A tyrosine flanked by two prolines lay on a strand at the binding site of the target, a transmembrane protein from Rhodopirellula, of which the sequence shown may be only one domain. The starting design was a 63-residue minibinder with two helices joined by a loop. All structures and outcomes described here were computed from models of the interface, and none was measured.

Target sequence: MVDVFAKTPRYVLKDGANPTGPPVISAAADPHSVVIHGFSDKPDYDVFVSASSLELTPYPLVKGFLKNQCELDTDVLRLIVLDPVSPTQACLDATTLQAVLEALRIGSKSVPVSHRLRRDPSSSGYRIEPIACSSPASPLS

Starting design: SEREREIRIIRDLLDDMREMLAELERAAAAGAGGGDESDRRMREYLRFYIRMDERRLRELEAA

The binder's second helix ran along the target's Pro58, Tyr59 and Pro60, covered Tyr11, and formed salt bridges with Arg10, Asp41 and Lys109. Its first helix rested against the target's Val62. Every mutation was made in the binder, on the best design so far.

## Step 1: M17I, E23A and R41Y

With M17I, E23A and R41Y, predicted affinity declined from that of the starting design. On the second helix, Tyr41 still lay against the target's Lys42 but lacked the arginine's salt bridge to target Asp41. The first-helix positions 17 and 23 had only marginal contacts to begin with. The lost charge pair was a plausible cause, though it was not isolated.

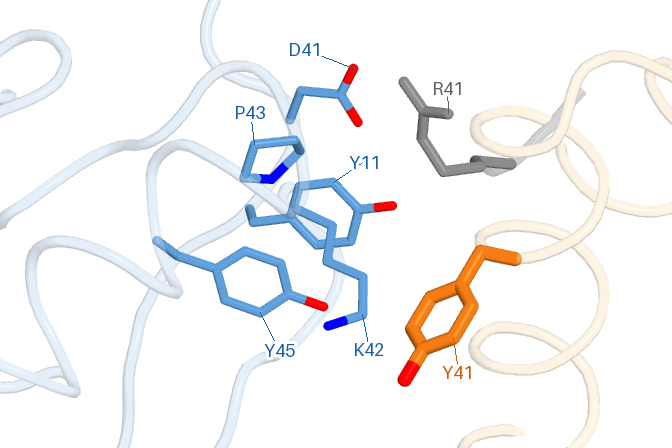
R41Y near target Asp41 and Lys42, with the old side chain in gray, the new one in orange and target residues in blue. Only one of the repeated predictions is pictured each time, with dashes for its possible hydrogen bonds; a bond that most other predictions lack is treated as absent in the text.

## Step 2: M42I and L46F

For the M42I, L46F variant, binding was expected to be far weaker, and no reliable pose emerged. Binder Met42 had packed against target Arg10, Tyr11 and Pro60, with Leu46 also on Pro60. A branched isoleucine or a bulky phenylalanine may have fitted this surface poorly.

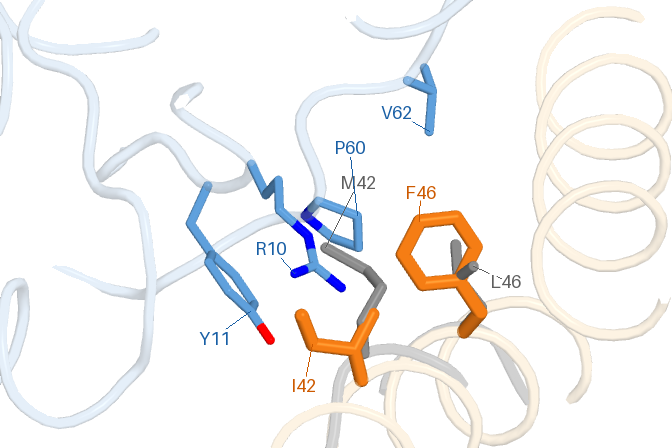
M42I and L46F, overlaid on the earlier pose, with target Arg10, Tyr11 and Pro60.

## Step 3: L13D, S38N and Y45F

The effect of L13D, S38N and Y45F on predicted binding was favorable, and all three were carried forward. Binder Asp13 hydrogen-bonded to target Tyr59, which the leucine had only grazed. Asn38 kept a hydrogen bond to target Arg10 and added contacts with Asp41 and the Ser40 backbone. Phe45 gave up a hydrogen bond to the target's own Tyr45 but extended its packing from Tyr11 and Pro58 to Tyr59 and Pro60. This step alone could not apportion the credit.

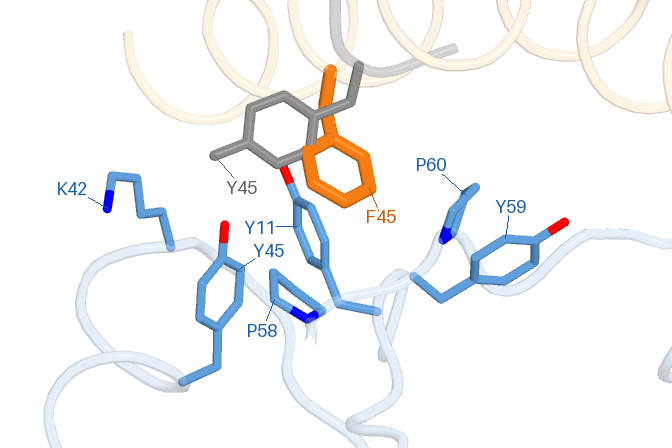
Y45F among target Tyr11, Tyr45, Pro58, Tyr59 and Pro60.

## Step 4: R41K

Variant R41K had far lower predicted affinity than the best design so far and could not be placed with confidence. Binder Arg41 had paired with target Asp41 while lying along Lys42 and Pro43. Because lysine kept the charge, the result suggested a need for arginine's reach or its flat guanidinium group.

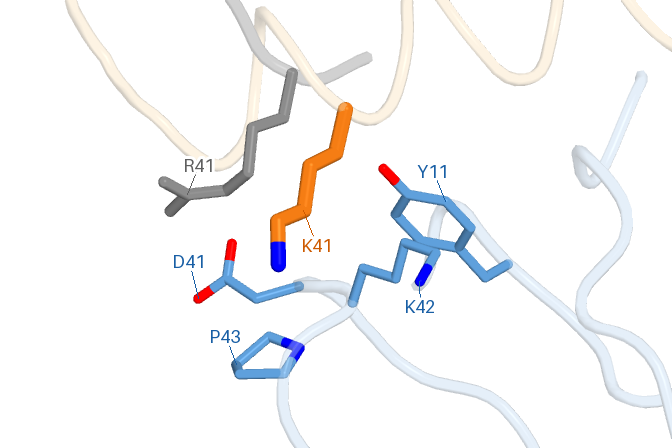
R41K beside target Asp41, Lys42 and Pro43.

## Step 5: E23D and D53Y

The E23D, D53Y variant, modelled with the target, appeared to bind more strongly and became the best design so far. The shorter Asp23 lost a salt bridge to target Lys63. On the second helix, however, Tyr53 packed against and hydrogen-bonded to target Tyr59, where the aspartate had made no lasting contact. The tyrosine was the likelier source of the gain, although it was not tested alone.

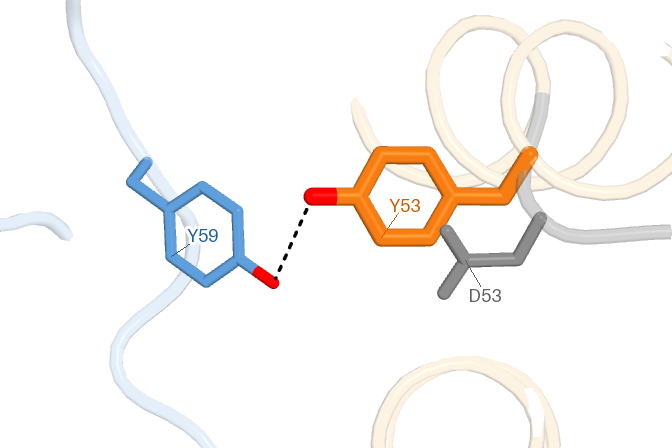
D53Y next to target Tyr59.

## Step 6: D39T and R41K

With D39T and R41K, predicted affinity fell sharply. Binder Thr39 touched target Lys42 in place of the aspartate's salt bridges to Arg10 and Lys109, and Lys41 held no stable contact. The binder shifted, with its Asp13 leaving target Tyr59 for Val62 and Gly64. R41K had already been damaging alone, so the cost of D39T remained uncertain.

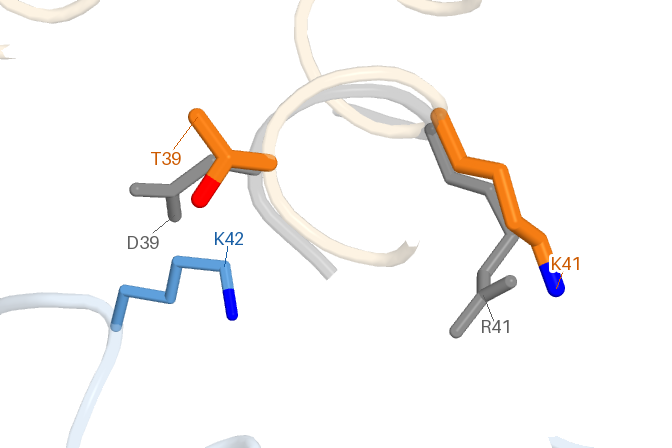
D39T and R41K near target Lys42, with the old binder overlaid on the new pose.

## Step 7: F45Y

For the F45Y variant, binding was expected to be much weaker. The restored tyrosine kept target Tyr11 and Pro58 but lost Tyr59 and Pro60. Elsewhere, binder Met17 left Pro60, and the salt bridges from binder Glu19 to Lys63 and from Asp39 to Lys109 disappeared. This reversal isolated the value of Phe45, suggesting that a hydroxyl kept the ring from settling onto the largely nonpolar patch.

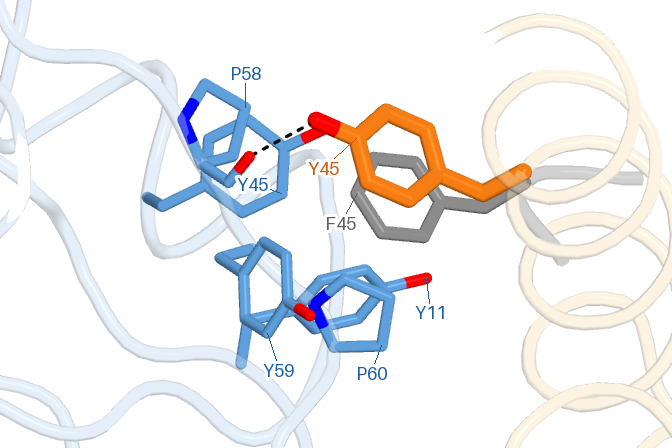
F45Y with target Tyr11, Pro58, Tyr59 and Pro60.

## Step 8: D39N and F45Y

The effect of D39N and F45Y on predicted binding was strongly detrimental. The neutral Asn39 lost the salt bridges to target Arg10 and Lys109, and the binder moved, leaving its Tyr45 on target Thr57 and Pro58. Since F45Y was costly by itself, the lost charge could not be weighed separately.

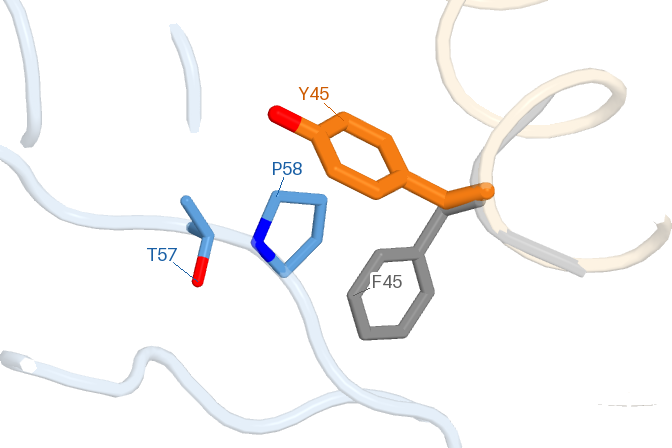
F45Y by target Thr57 and Pro58, with the old binder overlaid on the new pose.

## Step 9: Y49F

Variant Y49F had a predicted affinity similar to that of the best design so far and was not kept. On the second helix, Phe49 still packed against target Tyr59 and Pro60 but could not hydrogen-bond to the Pro58 backbone. The ring therefore seemed to matter more than the hydroxyl.

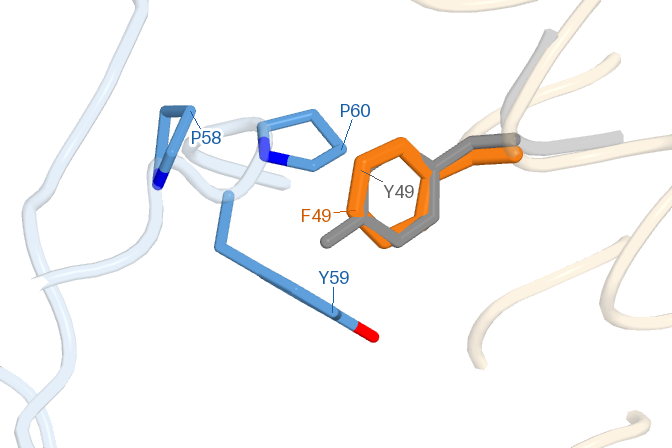
Y49F against target Pro58, Tyr59 and Pro60.

## Step 10: N38I, R41L and L46F

The N38I, R41L, L46F variant appeared to be a far weaker binder in the model, with no dependable pose. Nonpolar side chains had replaced binder Asn38 and Arg41, which faced the charged Arg10 and Asp41 of the target, and a larger ring had replaced the leucine on Pro60. Any of these could have been responsible.

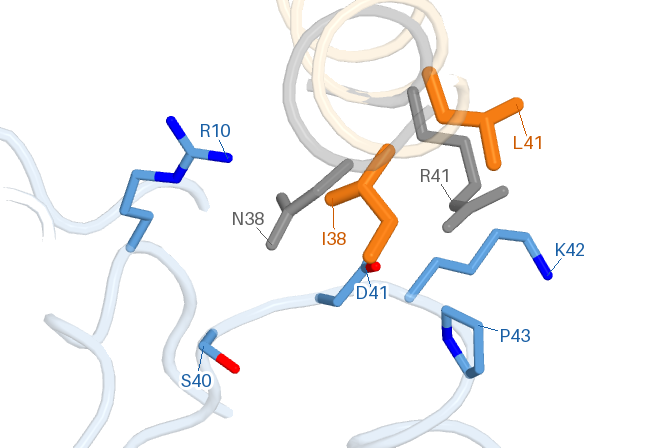
N38I and R41L, overlaid on the earlier pose, with target Arg10, Asp41 and Lys42.

## Step 11: D16S and F45W

With D16S and F45W, predicted affinity dropped steeply. On the first helix, Ser16 stayed on target Val62 but lost the aspartate's hydrogen bond to the Gly64 backbone. Binder Trp45 hydrogen-bonded to target Tyr45 and lost Tyr59 and Pro60, much like the original tyrosine. A ring bearing a polar group may have sat less well here, though D16S could also have contributed.

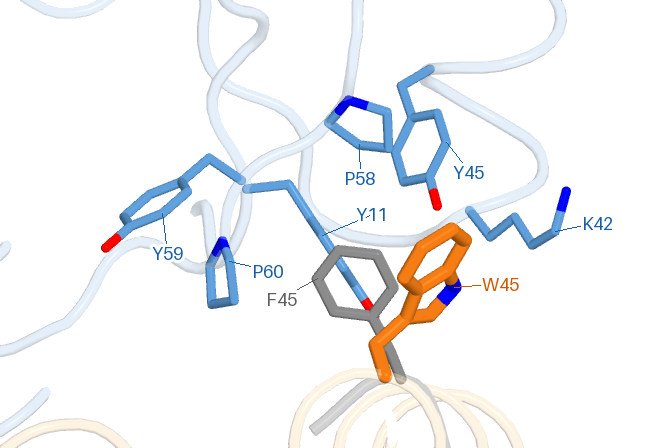
F45W among target Tyr11, Tyr45, Pro58, Tyr59 and Pro60.

## Step 12: D39I and Y53W

For the D39I, Y53W variant, much weaker binding was expected. Binder Trp53 preserved the packing and hydrogen bond with target Tyr59, whereas Ile39 made no lasting contact. This pointed to the lost salt bridges with target Arg10 and Lys109 as the more probable cause.

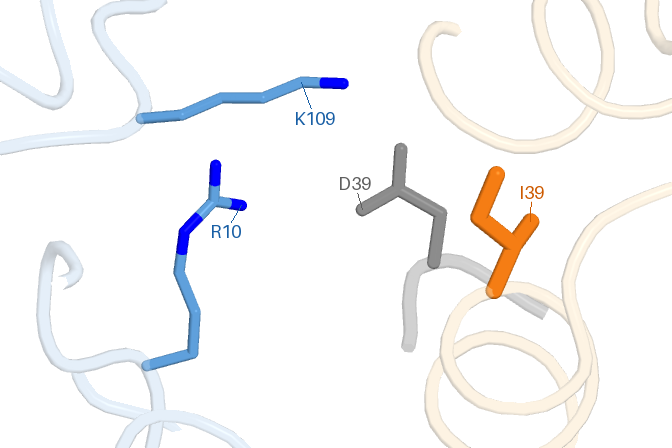
D39I near target Arg10 and Lys109.

## Step 13: D16E and M42I

The effect of D16E and M42I on predicted binding was highly unfavorable. The longer Glu16 touched target Val62 and Gly64 without the backbone hydrogen bond, while Ile42 kept target Tyr11 but lost Arg10. Binder Tyr53 also lost its hydrogen bond to target Tyr59. Both replacements resembled the originals chemically, so side-chain shape probably mattered at one or both positions.

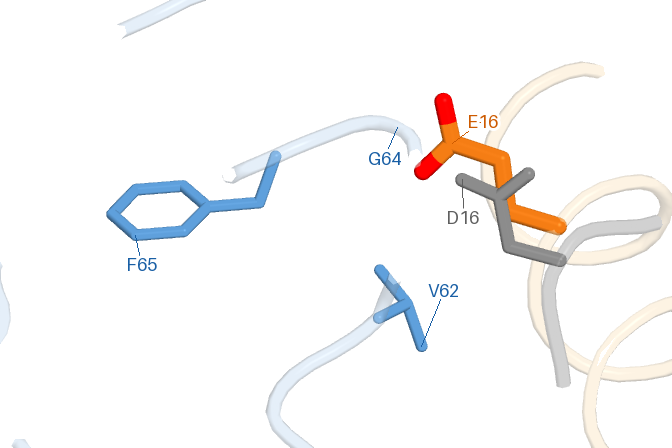
D16E beside target Val62, Gly64 and Phe65.

## Step 14: M17R

Variant M17R had far lower predicted affinity. On the first helix, Arg17 kept the methionine's contact with target Pro60 and added Val62, but binder Glu19 lost its salt bridge to Lys63, and Tyr49 its hydrogen bond to Pro58. A charged group on this nonpolar surface may have disturbed the surrounding fit.

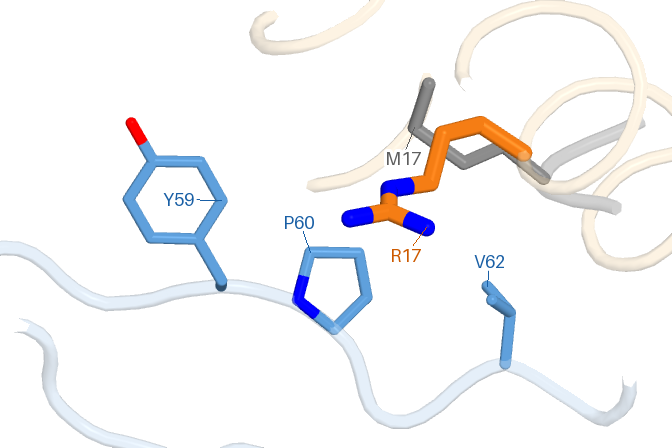
M17R with target Tyr59, Pro60 and Val62.

## Step 15: D36E

The D36E variant, modelled with the target, appeared to bind about as well as the best design so far and was not adopted. In the binder's loop, Glu36 lost the aspartate's salt bridge to target Lys109. That pairing seemed dispensable, perhaps because the loop was flexible and binder Asp39 engaged the same lysine.

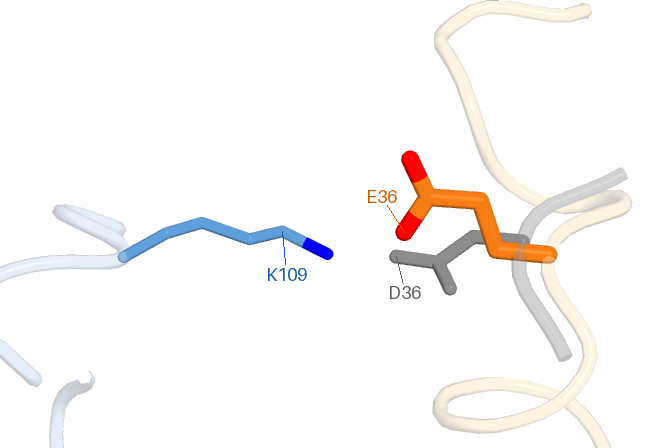
D36E near target Lys109.

## Step 16: M17L

With M17L, predicted affinity declined substantially. Binder Leu17 packed against target Val62 instead of Pro60, and binder Asp13 lost its hydrogen bond to target Tyr59. Taken with M17R, this suggested that the position needed methionine's combination of a nonpolar surface and a flexible, unbranched chain.

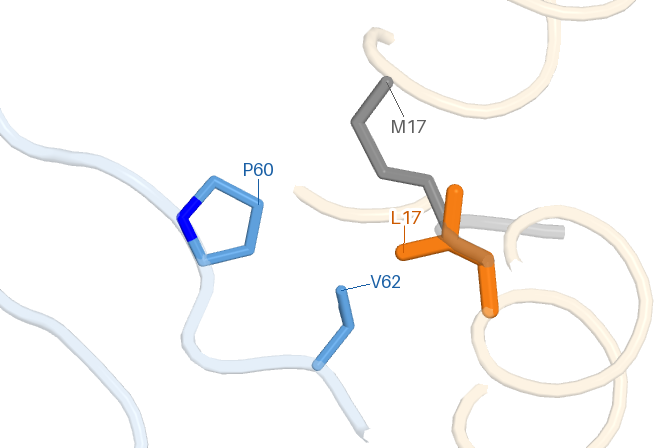
M17L next to target Pro60 and Val62.

## Step 17: D16Y

For the D16Y variant, binding was expected to be far weaker. Binder Tyr16 spread over target Val62, Lys63 and Gly64 but lost the hydrogen bond to the Gly64 backbone, and binder Tyr53 lost its own to target Tyr59. The broader packing apparently did not compensate.

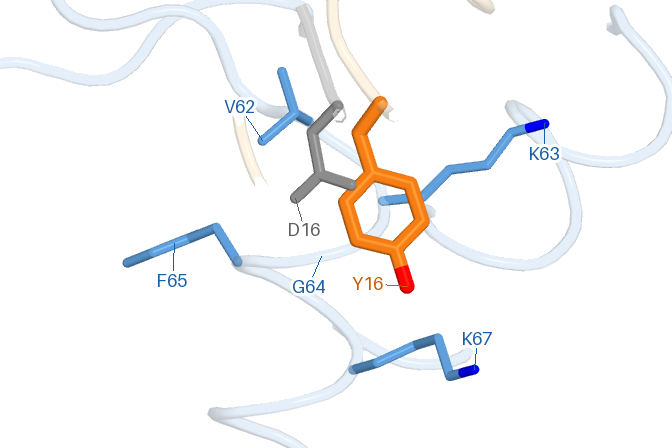
D16Y against target Val62, Lys63 and Gly64.

## Step 18: Y49W

The effect of Y49W on predicted binding was favorable, and the mutation was retained. Binder Trp49 kept the packing on target Tyr59 and Pro60 and the hydrogen bond to the Pro58 backbone, and it also reached Thr57. Since Y49F had changed little, the gain probably came from the larger ring covering more of the strand.

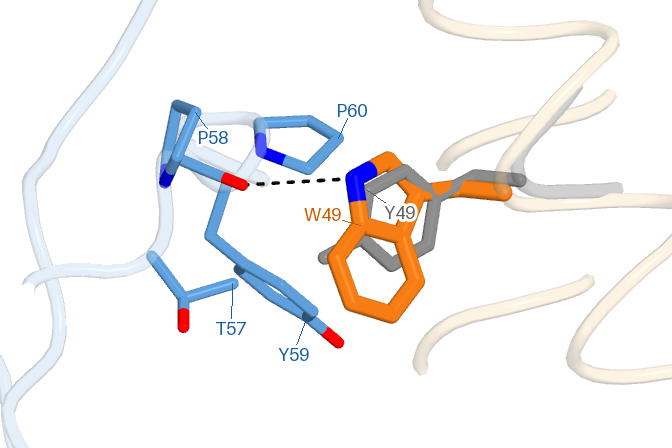
Y49W along target Thr57, Pro58, Tyr59 and Pro60.

## Step 19: D16K

Variant D16K had far lower predicted affinity, and its placement on the target was uncertain. Binder Asp16 had packed against target Val62 and hydrogen-bonded to the Gly64 backbone. As with the other replacements here, the loss of a short carboxylate may have been the problem, and lysine also brought positive charge near target Lys63.

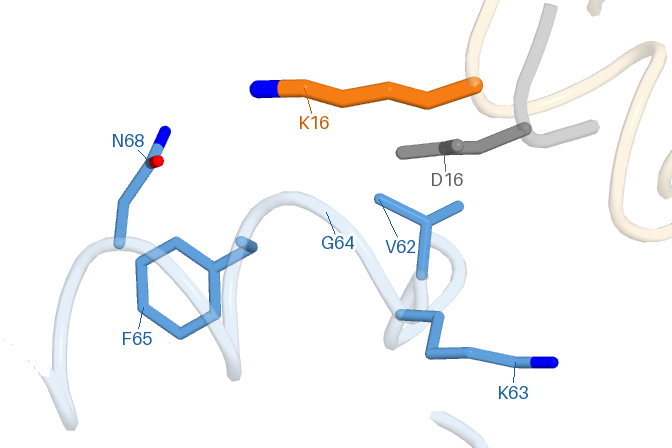
D16K near target Val62, Lys63 and Gly64.

## What the predictions favored

The best design overall came from step 18 and carried L13D, E23D, S38N, Y45F, Y49W and D53Y. It had a confidently modelled interface and was predicted to bind far better than the starting design.

Final design: SEREREIRIIRDDLDDMREMLADLERAAAAGAGGGDENDRRMREFLRFWIRMYERRLRELEAA

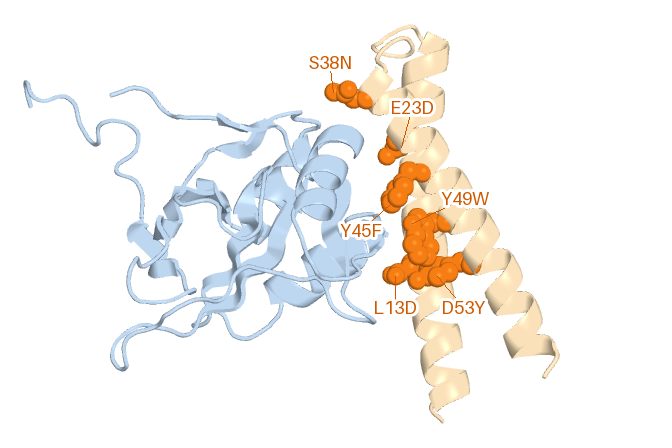
The final complex, with the target in pale blue, the binder in pale orange and side chains that differ from the start as orange spheres.

The predictions favored aromatic side chains along the target strand from Thr57 to Pro60: phenylalanine at binder position 45, tryptophan at 49 and, less certainly, tyrosine at 53. Beside them, binder Met17 was preferred on target Pro60, and Met20 rested on Val62. Binder Met42 and Leu46 completed the packing, although they were only changed alongside other mutations.

Around this core, the models favored binder Arg41 against target Asp41 and binder Asp16 at the target's Gly64 backbone. They probably also favored binder Asp39 between target Arg10 and Lys109, while binder Asp13 supplied a hydrogen bond to target Tyr59. The loop salt bridge from binder position 36 appeared optional.

The changes to avoid, according to the predictions, were a return to tyrosine at binder position 45, charge or branching at 17, and replacement of Asp16 or Arg41. Even conservative swaps such as R41K and M17L were predicted to be costly, suggesting that this site demanded the right shape as well as the right chemistry.